Researcher: The target is a putative thiamin/hydroxymethyl pyrimidine-binding YkoF domain protein from unclassified Deltaproteobacteria, and the site is a mostly helical face rich in glutamates. The binder is a nanobody, numbered sequentially along its chain.

Target: MSNREKERFGMHISAQISLYPLKQQRLSPVIEEAWRILEENSLDLQKGGMSTVVSGPAEMVFNAIQEVFMRSAEKGSLSMVVTFSNACPI

Starting nanobody: QVQLVESGGGVVQPGRSLRLSCAASGSTSGINKIGWYRQAPGKQRELVASILIRIEYINYADSVKGRFTISRDNSKNTMYLQMNSLKPEDTAVYYCYAFVITTSSPSYVDAGSYWGQGTQVTVSS

Structure prediction before any mutation:
């Protein structure tokens, strides 16, 4: 995605995402699918052991996170915690 | 609930073109994202092209940029994928995809992802 397109779709933000599959769901497949969805939305990812940080234009970040939650929820119960920041990402 | 029906797949020689169509029906007012994915045998399903409806942002996989064009006709609830300069690497089953978000209706019956049955595209000499 070009810088011009990123500027059209909102201020640059970051979001720290933690997914907690519930009951019998395995964590790794859920996290790997979430990463794939975020990458499909042309967002920059920083993959951590406890969470994933994404950054990009706000409209795209919000839409991608909503898609991650809904597609993950189709496969089983989960909880998602997201922290949004408009500060410069690390 | 949303139903998606693909058409337009086939067998073509390298360098030729195909146009895929995806007709959407049902509760289409909540569609947030539409697009095309493809899956070659033994590989994971990958994004080809998508449109974020509200902001009209179009995204393409790097492997198809400049060759494929996604478009839609709102009056017909139909999305298209024009595939030019086809290569053997484009051989796959192509799936129409819609992501639905319902924000305000007590008649909300479904949210999430909807997929078509897929249409085969084969590029070979």
């Amino acid at each position: 995605m070009s810088n011009r397109e990123k500027e059209r779709f909102g201020m640059h933000i970051s979001a720290q995402i933690s997914l907690y599959p519930l009951k019998q769901q395995r964590l790794s497949p859920v996290i790997e699918e979430a990463w794939r969805i975020l990458e499909e939305n042309s967002l920059d990812l920083q993959k951590g052991g406890m969470s994933t940080v994404v950054s990009g234009p706000a409209e795209m970040v919000f839409n991608a996170i909503q898609e991650v939650f809904m597609r993950s929820a189709e496969k089983g119960s989960l909880s998602m915690v997201v922290t949004f920041s408009n500060a410069c990402p690390i | 609930q949303v139903q998606l029906v693909e058409s337009g797949g086939g067998v073509v020689q390298p360098g030729r073109s195909l146009r895929l169509s995806c007709a959407a029906s049902g509760s289409t007012s909540g569609i947030n994202k539409i697009g095309w994915y493809r899956q070659a045998p033994g590989k994971q399903r990958e994004l080809v092209a998508s449109i974020l409806i509200r902001i009209e942002y179009i995204n393409y996989a790097d492997s198809v940029k400049g060759r494929f064009t996604i478009s839609r006709d709102n009056s017909k609830n139909t999305m298209y994928l024009q595939m030019n300069s086809l290569k053997p690497e484009d051989t796959a089953v192509y799936y129409c995809y819609a992501f639905v978000i319902t924000t305000s209706s007590p008649s909300y019956v479904d949210a999430g992802s909807y997929w078509g049955q897929g249409t085969q595209v084969t590029v070979s000499s």

Modeller: All structures and outcomes here are model predictions, untested by experiment. Initially, the binder's CDR2 meets target F9, E59 and M60, its CDR1 meets N63 and E67, its CDR3 covers Q66 to E74, and its framework touches E40 and R71.

Researcher: What does F99I/G112D do in CDR3?

Modeller: It is predicted to be harmful, leaving no reliable pose. Binder F99 packs on target Q66, E67 and M70, which isoleucine may cover less well. G112 only grazes M70 and E74, and aspartate there might repel the glutamate.

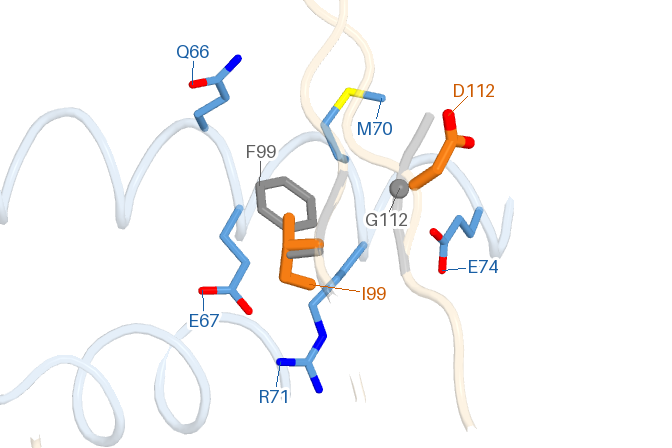
F99I/G112D near target Q66, E67, M70 and E74, with old side chains gray, new ones orange and target residues blue. These views use one predicted model apiece and draw its polar contacts as dashes; only those that persist from model to model count as bonds in the text.

Researcher: And Y57E/S113G?

Modeller: That scores far below the parent sequence, and the docking becomes uncertain. Binder Y57 gives up the ring that lies against target M1, F9 and M60. S113 bonds to target E74 through its backbone, which glycine keeps but may loosen.

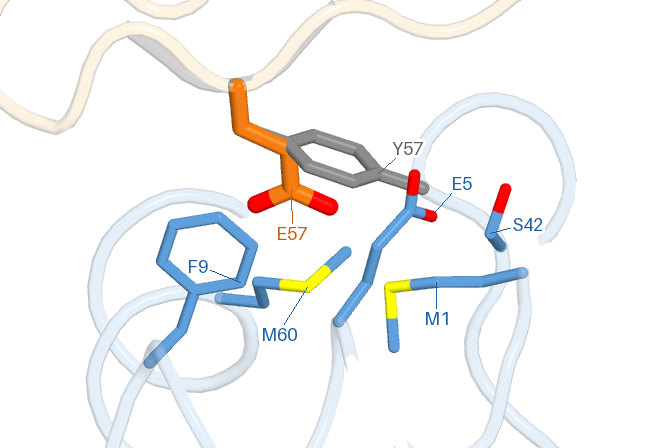
Y57E with target M1, F9, S42 and M60.

Researcher: How does K33L/Y97D fare?

Modeller: The modelled interface deteriorates sharply, with no dependable pose. Binder K33 in CDR1 forms a salt bridge with target E67, and Y97 in CDR3 hydrogen-bonds to it. Replacing both partners and adding negative charge probably suits that glutamate poorly.

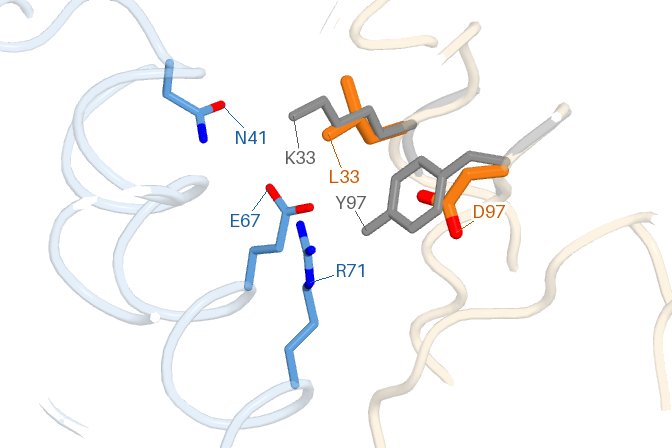
K33L/Y97D with target N41, E67 and R71.

Researcher: What about R54H/A111I?

Modeller: It underperforms in silico, and its placement is unclear. Histidine, mostly neutral, is unlikely to keep binder R54's salt bridge to target E59. Isoleucine also adds bulk where A111 just brushes target M70 and E74.

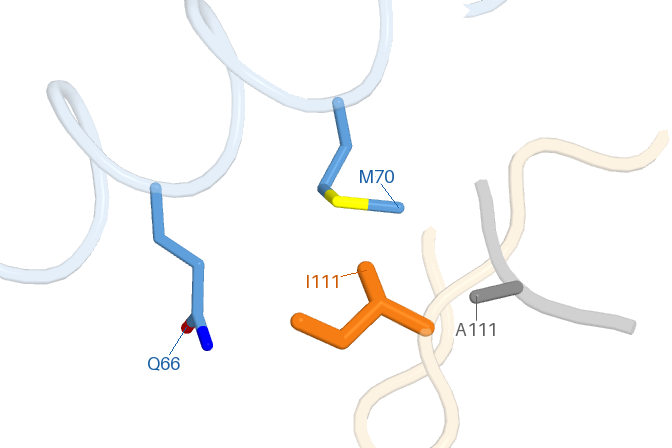
A111I with target Q66 and M70.

Researcher: Does I101N/S113Y change anything?

Modeller: Predicted affinity decreases greatly, and no pose is trustworthy. Binder I101 rests on target Q66, and S113 bonds to E74. Asparagine may lose that packing, or tyrosine may crowd the helix.

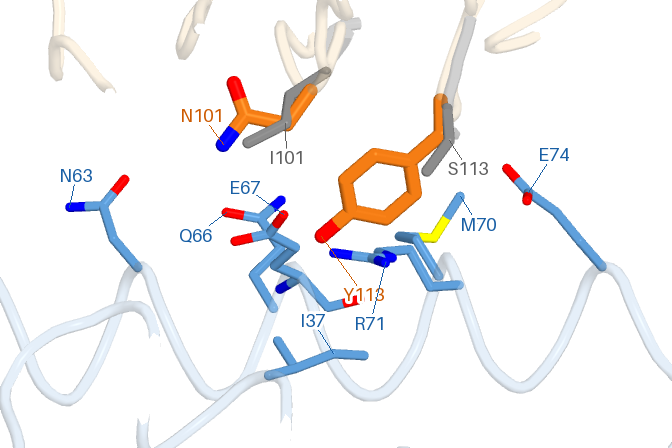
I101N/S113Y with target N63, Q66, R71 and E74.

Researcher: And S113Y with G112L?

Modeller: This step scores below the parent sequence, without a settled pose. Both edits enlarge small binder residues near target M70 and E74, so crowding is plausible, though neither edit is tested alone.

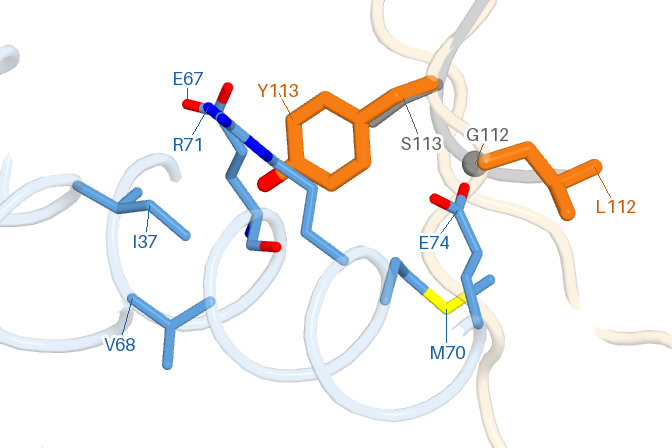
G112L/S113Y with target M70, R71 and E74.

Researcher: What comes of I55W/S104N?

Modeller: The modelled interface improves, and this becomes the parent sequence. Binder W55 keeps isoleucine's contacts with target F9 and E59 and adds M60, while Y57 leaves M1, F9 and M60. Binder K33 gains a salt bridge to target E40, albeit near the like charge of R71, and Y97 packs on R71. Position 104 has no lasting contact before or after, so I suspect the broad tryptophan ring on this hydrophobic patch.

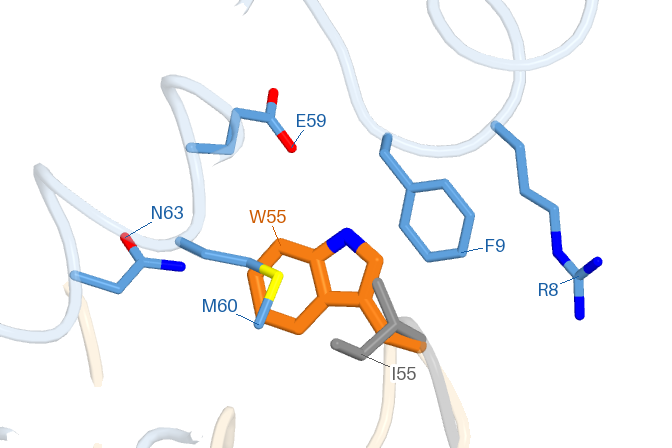
I55W with target F9, E59 and M60.

Researcher: How about Y97Q/A111F?

Modeller: It is predicted to be very harmful, with no convincing pose. Binder Y97 hydrogen-bonds to target E67 and packs on E67 and R71, a combination glutamine may not supply. Phenylalanine might also be too large where A111 skims target Q66 and M70.

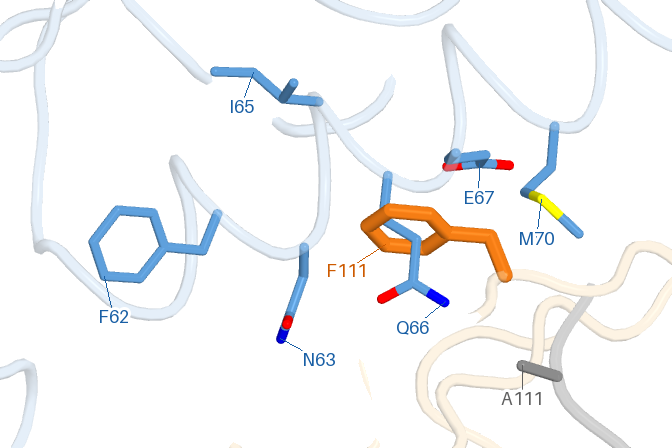
A111F with target N63, Q66 and M70.

Researcher: And R54V/Y57D in CDR2?

Modeller: That underperforms badly in silico, and the docking is unresolved. Valine removes binder R54's salt bridge to target E59, while aspartate replaces Y57's packing on S42 with a negative charge. Both make the loop less complementary in charge to this acidic face.

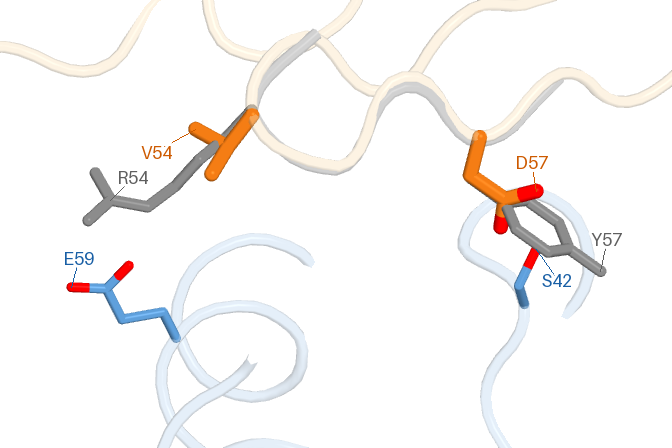
R54V/Y57D with target S42 and E59.

Researcher: What does L52I/N59Q give?

Modeller: Predicted affinity decreases steeply, and no pose holds. Binder L52 packs on target N41, while N59 lies at the fringe of E39 and E40. These contacts don't explain so large a loss from conservative edits.

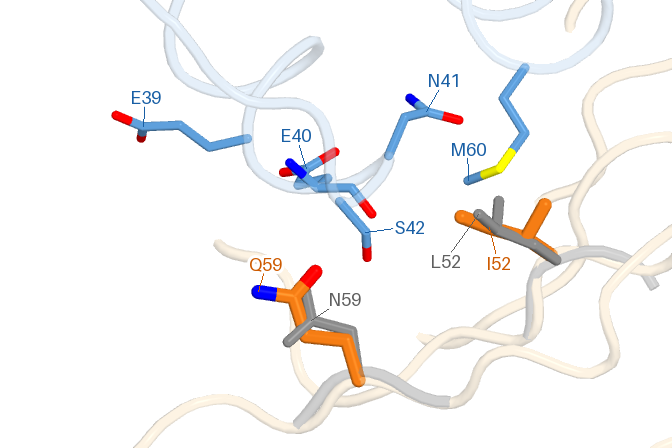
L52I/N59Q with target E39, E40 and N41.

Researcher: And N32Y/F99V?

Modeller: It scores well below the parent sequence, with its position in doubt. Tyrosine may be too big where binder N32 meets target N63, and valine probably cannot match F99's spread across Q66, E67 and M70.

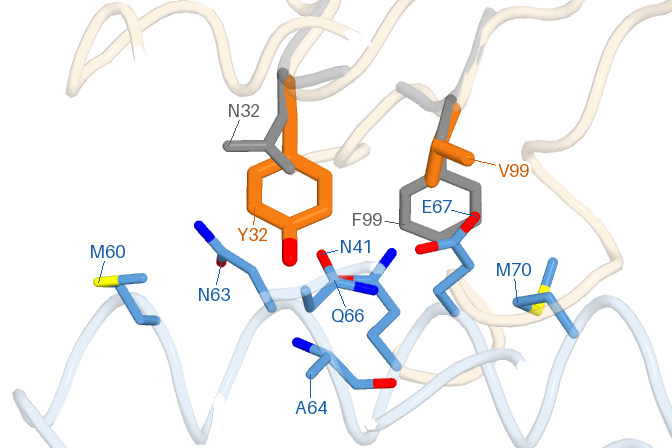
N32Y/F99V with target N63, Q66, E67 and M70.

Researcher: What happens with Y57N/I101S?

Modeller: It outperforms the parent sequence in silico, and both edits carry forward. Binder N57 hydrogen-bonds to target S42, where tyrosine only packed. S101 trades isoleucine's packing on target Q66 for a hydrogen bond to N63, which it still touches. Binder T103 also bonds to N63, and K33 packs on E67. Small polar groups seem to suit these polar partners.

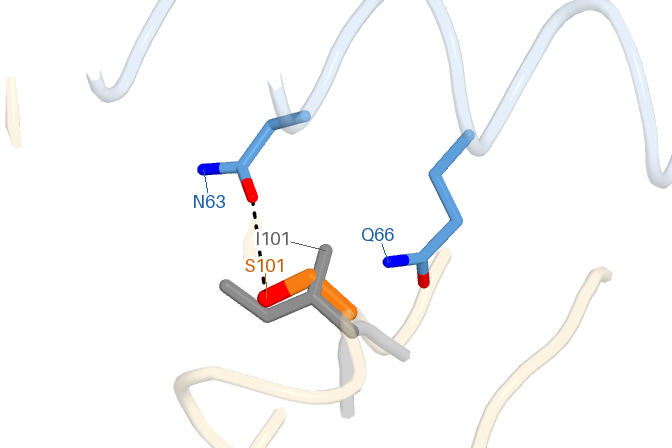
I101S with target N63 and Q66.

Researcher: How does T103S/S113L do?

Modeller: Predicted affinity increases, giving a new parent sequence. Binder S103 keeps threonine's hydrogen bond to target N63. L113 packs on target M70, R71 and E74, where serine had by now little contact, and binder F99 shifts from M70 to N63. Leucine plausibly fits against methionine and the carbon stems of the charged residues.

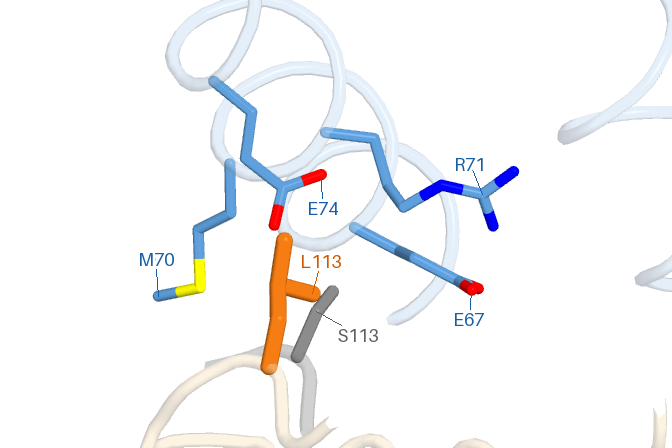
S113L with target M70, R71 and E74.

Researcher: What about K33D/T102L?

Modeller: The modelled interface deteriorates severely, leaving no credible pose. Binder K33 bridges target E40 and E67, both of which should repel aspartate. Leucine also lacks the hydroxyl with which T102 hydrogen-bonds to target Q66.

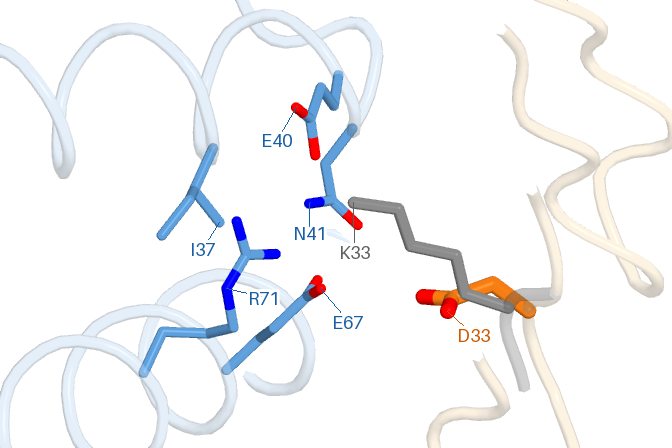
K33D with target E40, E67 and R71.

Researcher: And K33G/N59R?

Modeller: It is predicted to be strongly harmful, and the binder finds no clear placement. Glycine removes binder K33's salt bridges and packing. Arginine at 59, near target E39 and E40, evidently doesn't compensate, so positive charge may need precise positioning.

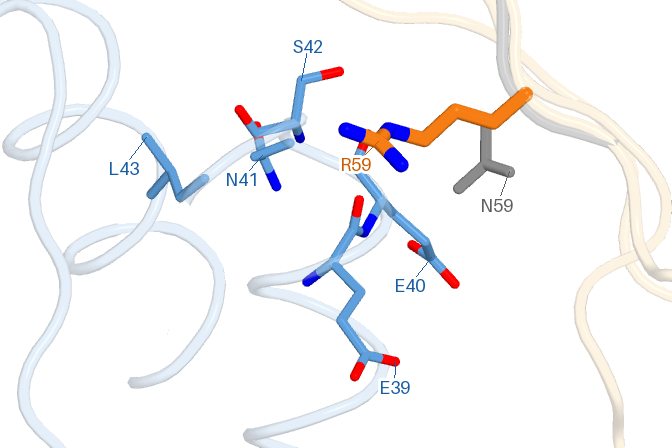
N59R with target E39, E40 and S42.

Researcher: What if we take W55I/S101I?

Modeller: That scores far below the parent sequence, with an unreliable pose. Restoring these starting residues removes binder W55's ring from target R8, F9, E59 and M60, along with S101's hydrogen bond to N63. Either loss could matter.

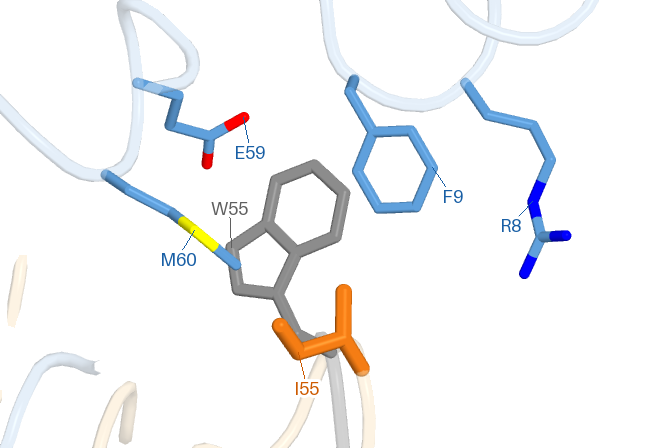
W55I with target R8, F9, E59 and M60.

Researcher: How does N32S/R54K compare?

Modeller: It is predicted to be helpful and joins the parent sequence. Binder K54 keeps arginine's packing and salt bridge with target E59, while S32 gives up asparagine's hydrogen bond and only grazes N63. Binder N57 gains packing on target S42, and N59 bonds to E39's backbone. CDR2 may sit better, but the contacts don't show which edit is responsible.

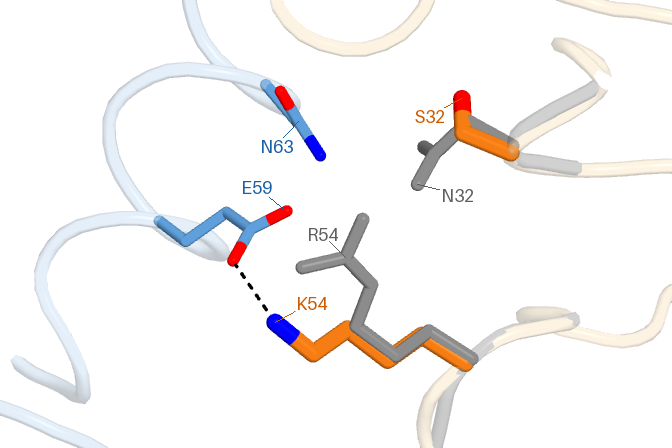
N32S/R54K with target E59 and N63.

Researcher: And W55I/N57Q?

Modeller: It underperforms heavily in silico, and the pose moves. Binder 55 loses target F9, E59 and M60, and 57 loses S42, neither finding a steady replacement. Binder Y37's packing on target E40 and N59's bond to E39 also go, suggesting that CDR2 helps position the whole nanobody.

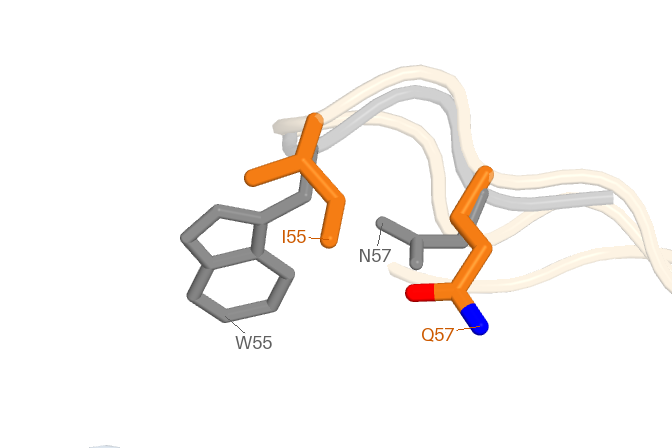
W55I/N57Q, with no target residue close enough to be drawn.

Researcher: What does S101I/L113K do?

Modeller: Predicted affinity decreases substantially, with no well-defined pose. Isoleucine cannot make binder S101's hydrogen bond to target N63. Lysine replaces L113's packing on target M70, R71 and E74 with a charge that R71 might repel.

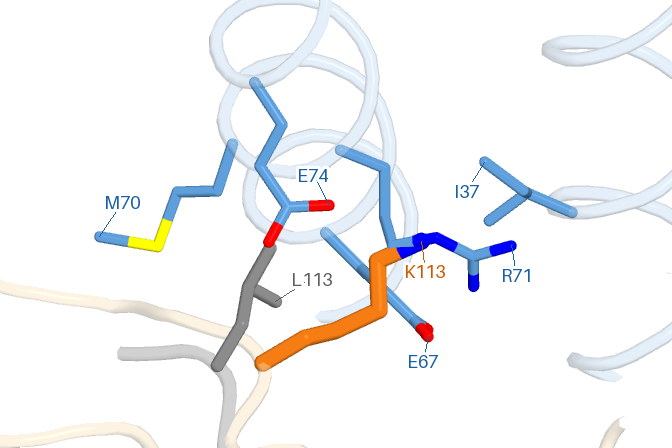
L113K with target M70, R71 and E74.

Researcher: Which design is best overall?

Modeller: The one carrying N32S/R54K/I55W/Y57N/I101S/T103S/S104N/S113L. It scores far above the start, and its predicted interface is confident.

Final nanobody: QVQLVESGGGVVQPGRSLRLSCAASGSTSGISKIGWYRQAPGKQRELVASILIKWENINYADSVKGRFTISRDNSKNTMYLQMNSLKPEDTAVYYCYAFVSTSNSPSYVDAGLYWGQGTQVTVSS

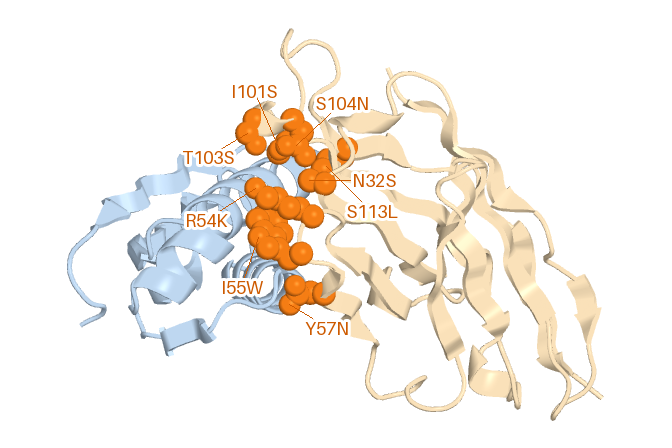
The final complex, with the target pale blue, the binder pale orange and side chains that differ from the start as orange spheres.

Researcher: So what does this target want from a binder?

Modeller: The predictions favor positive charges at binder 33, between target E40 and E67, and at 54, against E59. They favor tryptophan at binder 55 over target F9 and M60, tyrosine at 97 on E67 and R71, phenylalanine at 99 along N63, Q66 and E67, and leucine at 113 beside M70. Small polar binder residues supply hydrogen bonds: N57 to target S42, S101 to N63 and T102 to Q66. In the framework, binder Y37, L47 and W115 support the interface around target E40, R71 and E74.

The predictions disfavor adding acidic residues near the target's glutamates, removing the binder's salt bridges, shrinking the rings at 55, 97 or 99, and placing bulk at 111 or 112 or tyrosine at 113. Because every step pairs edits, each single-position preference remains an inference.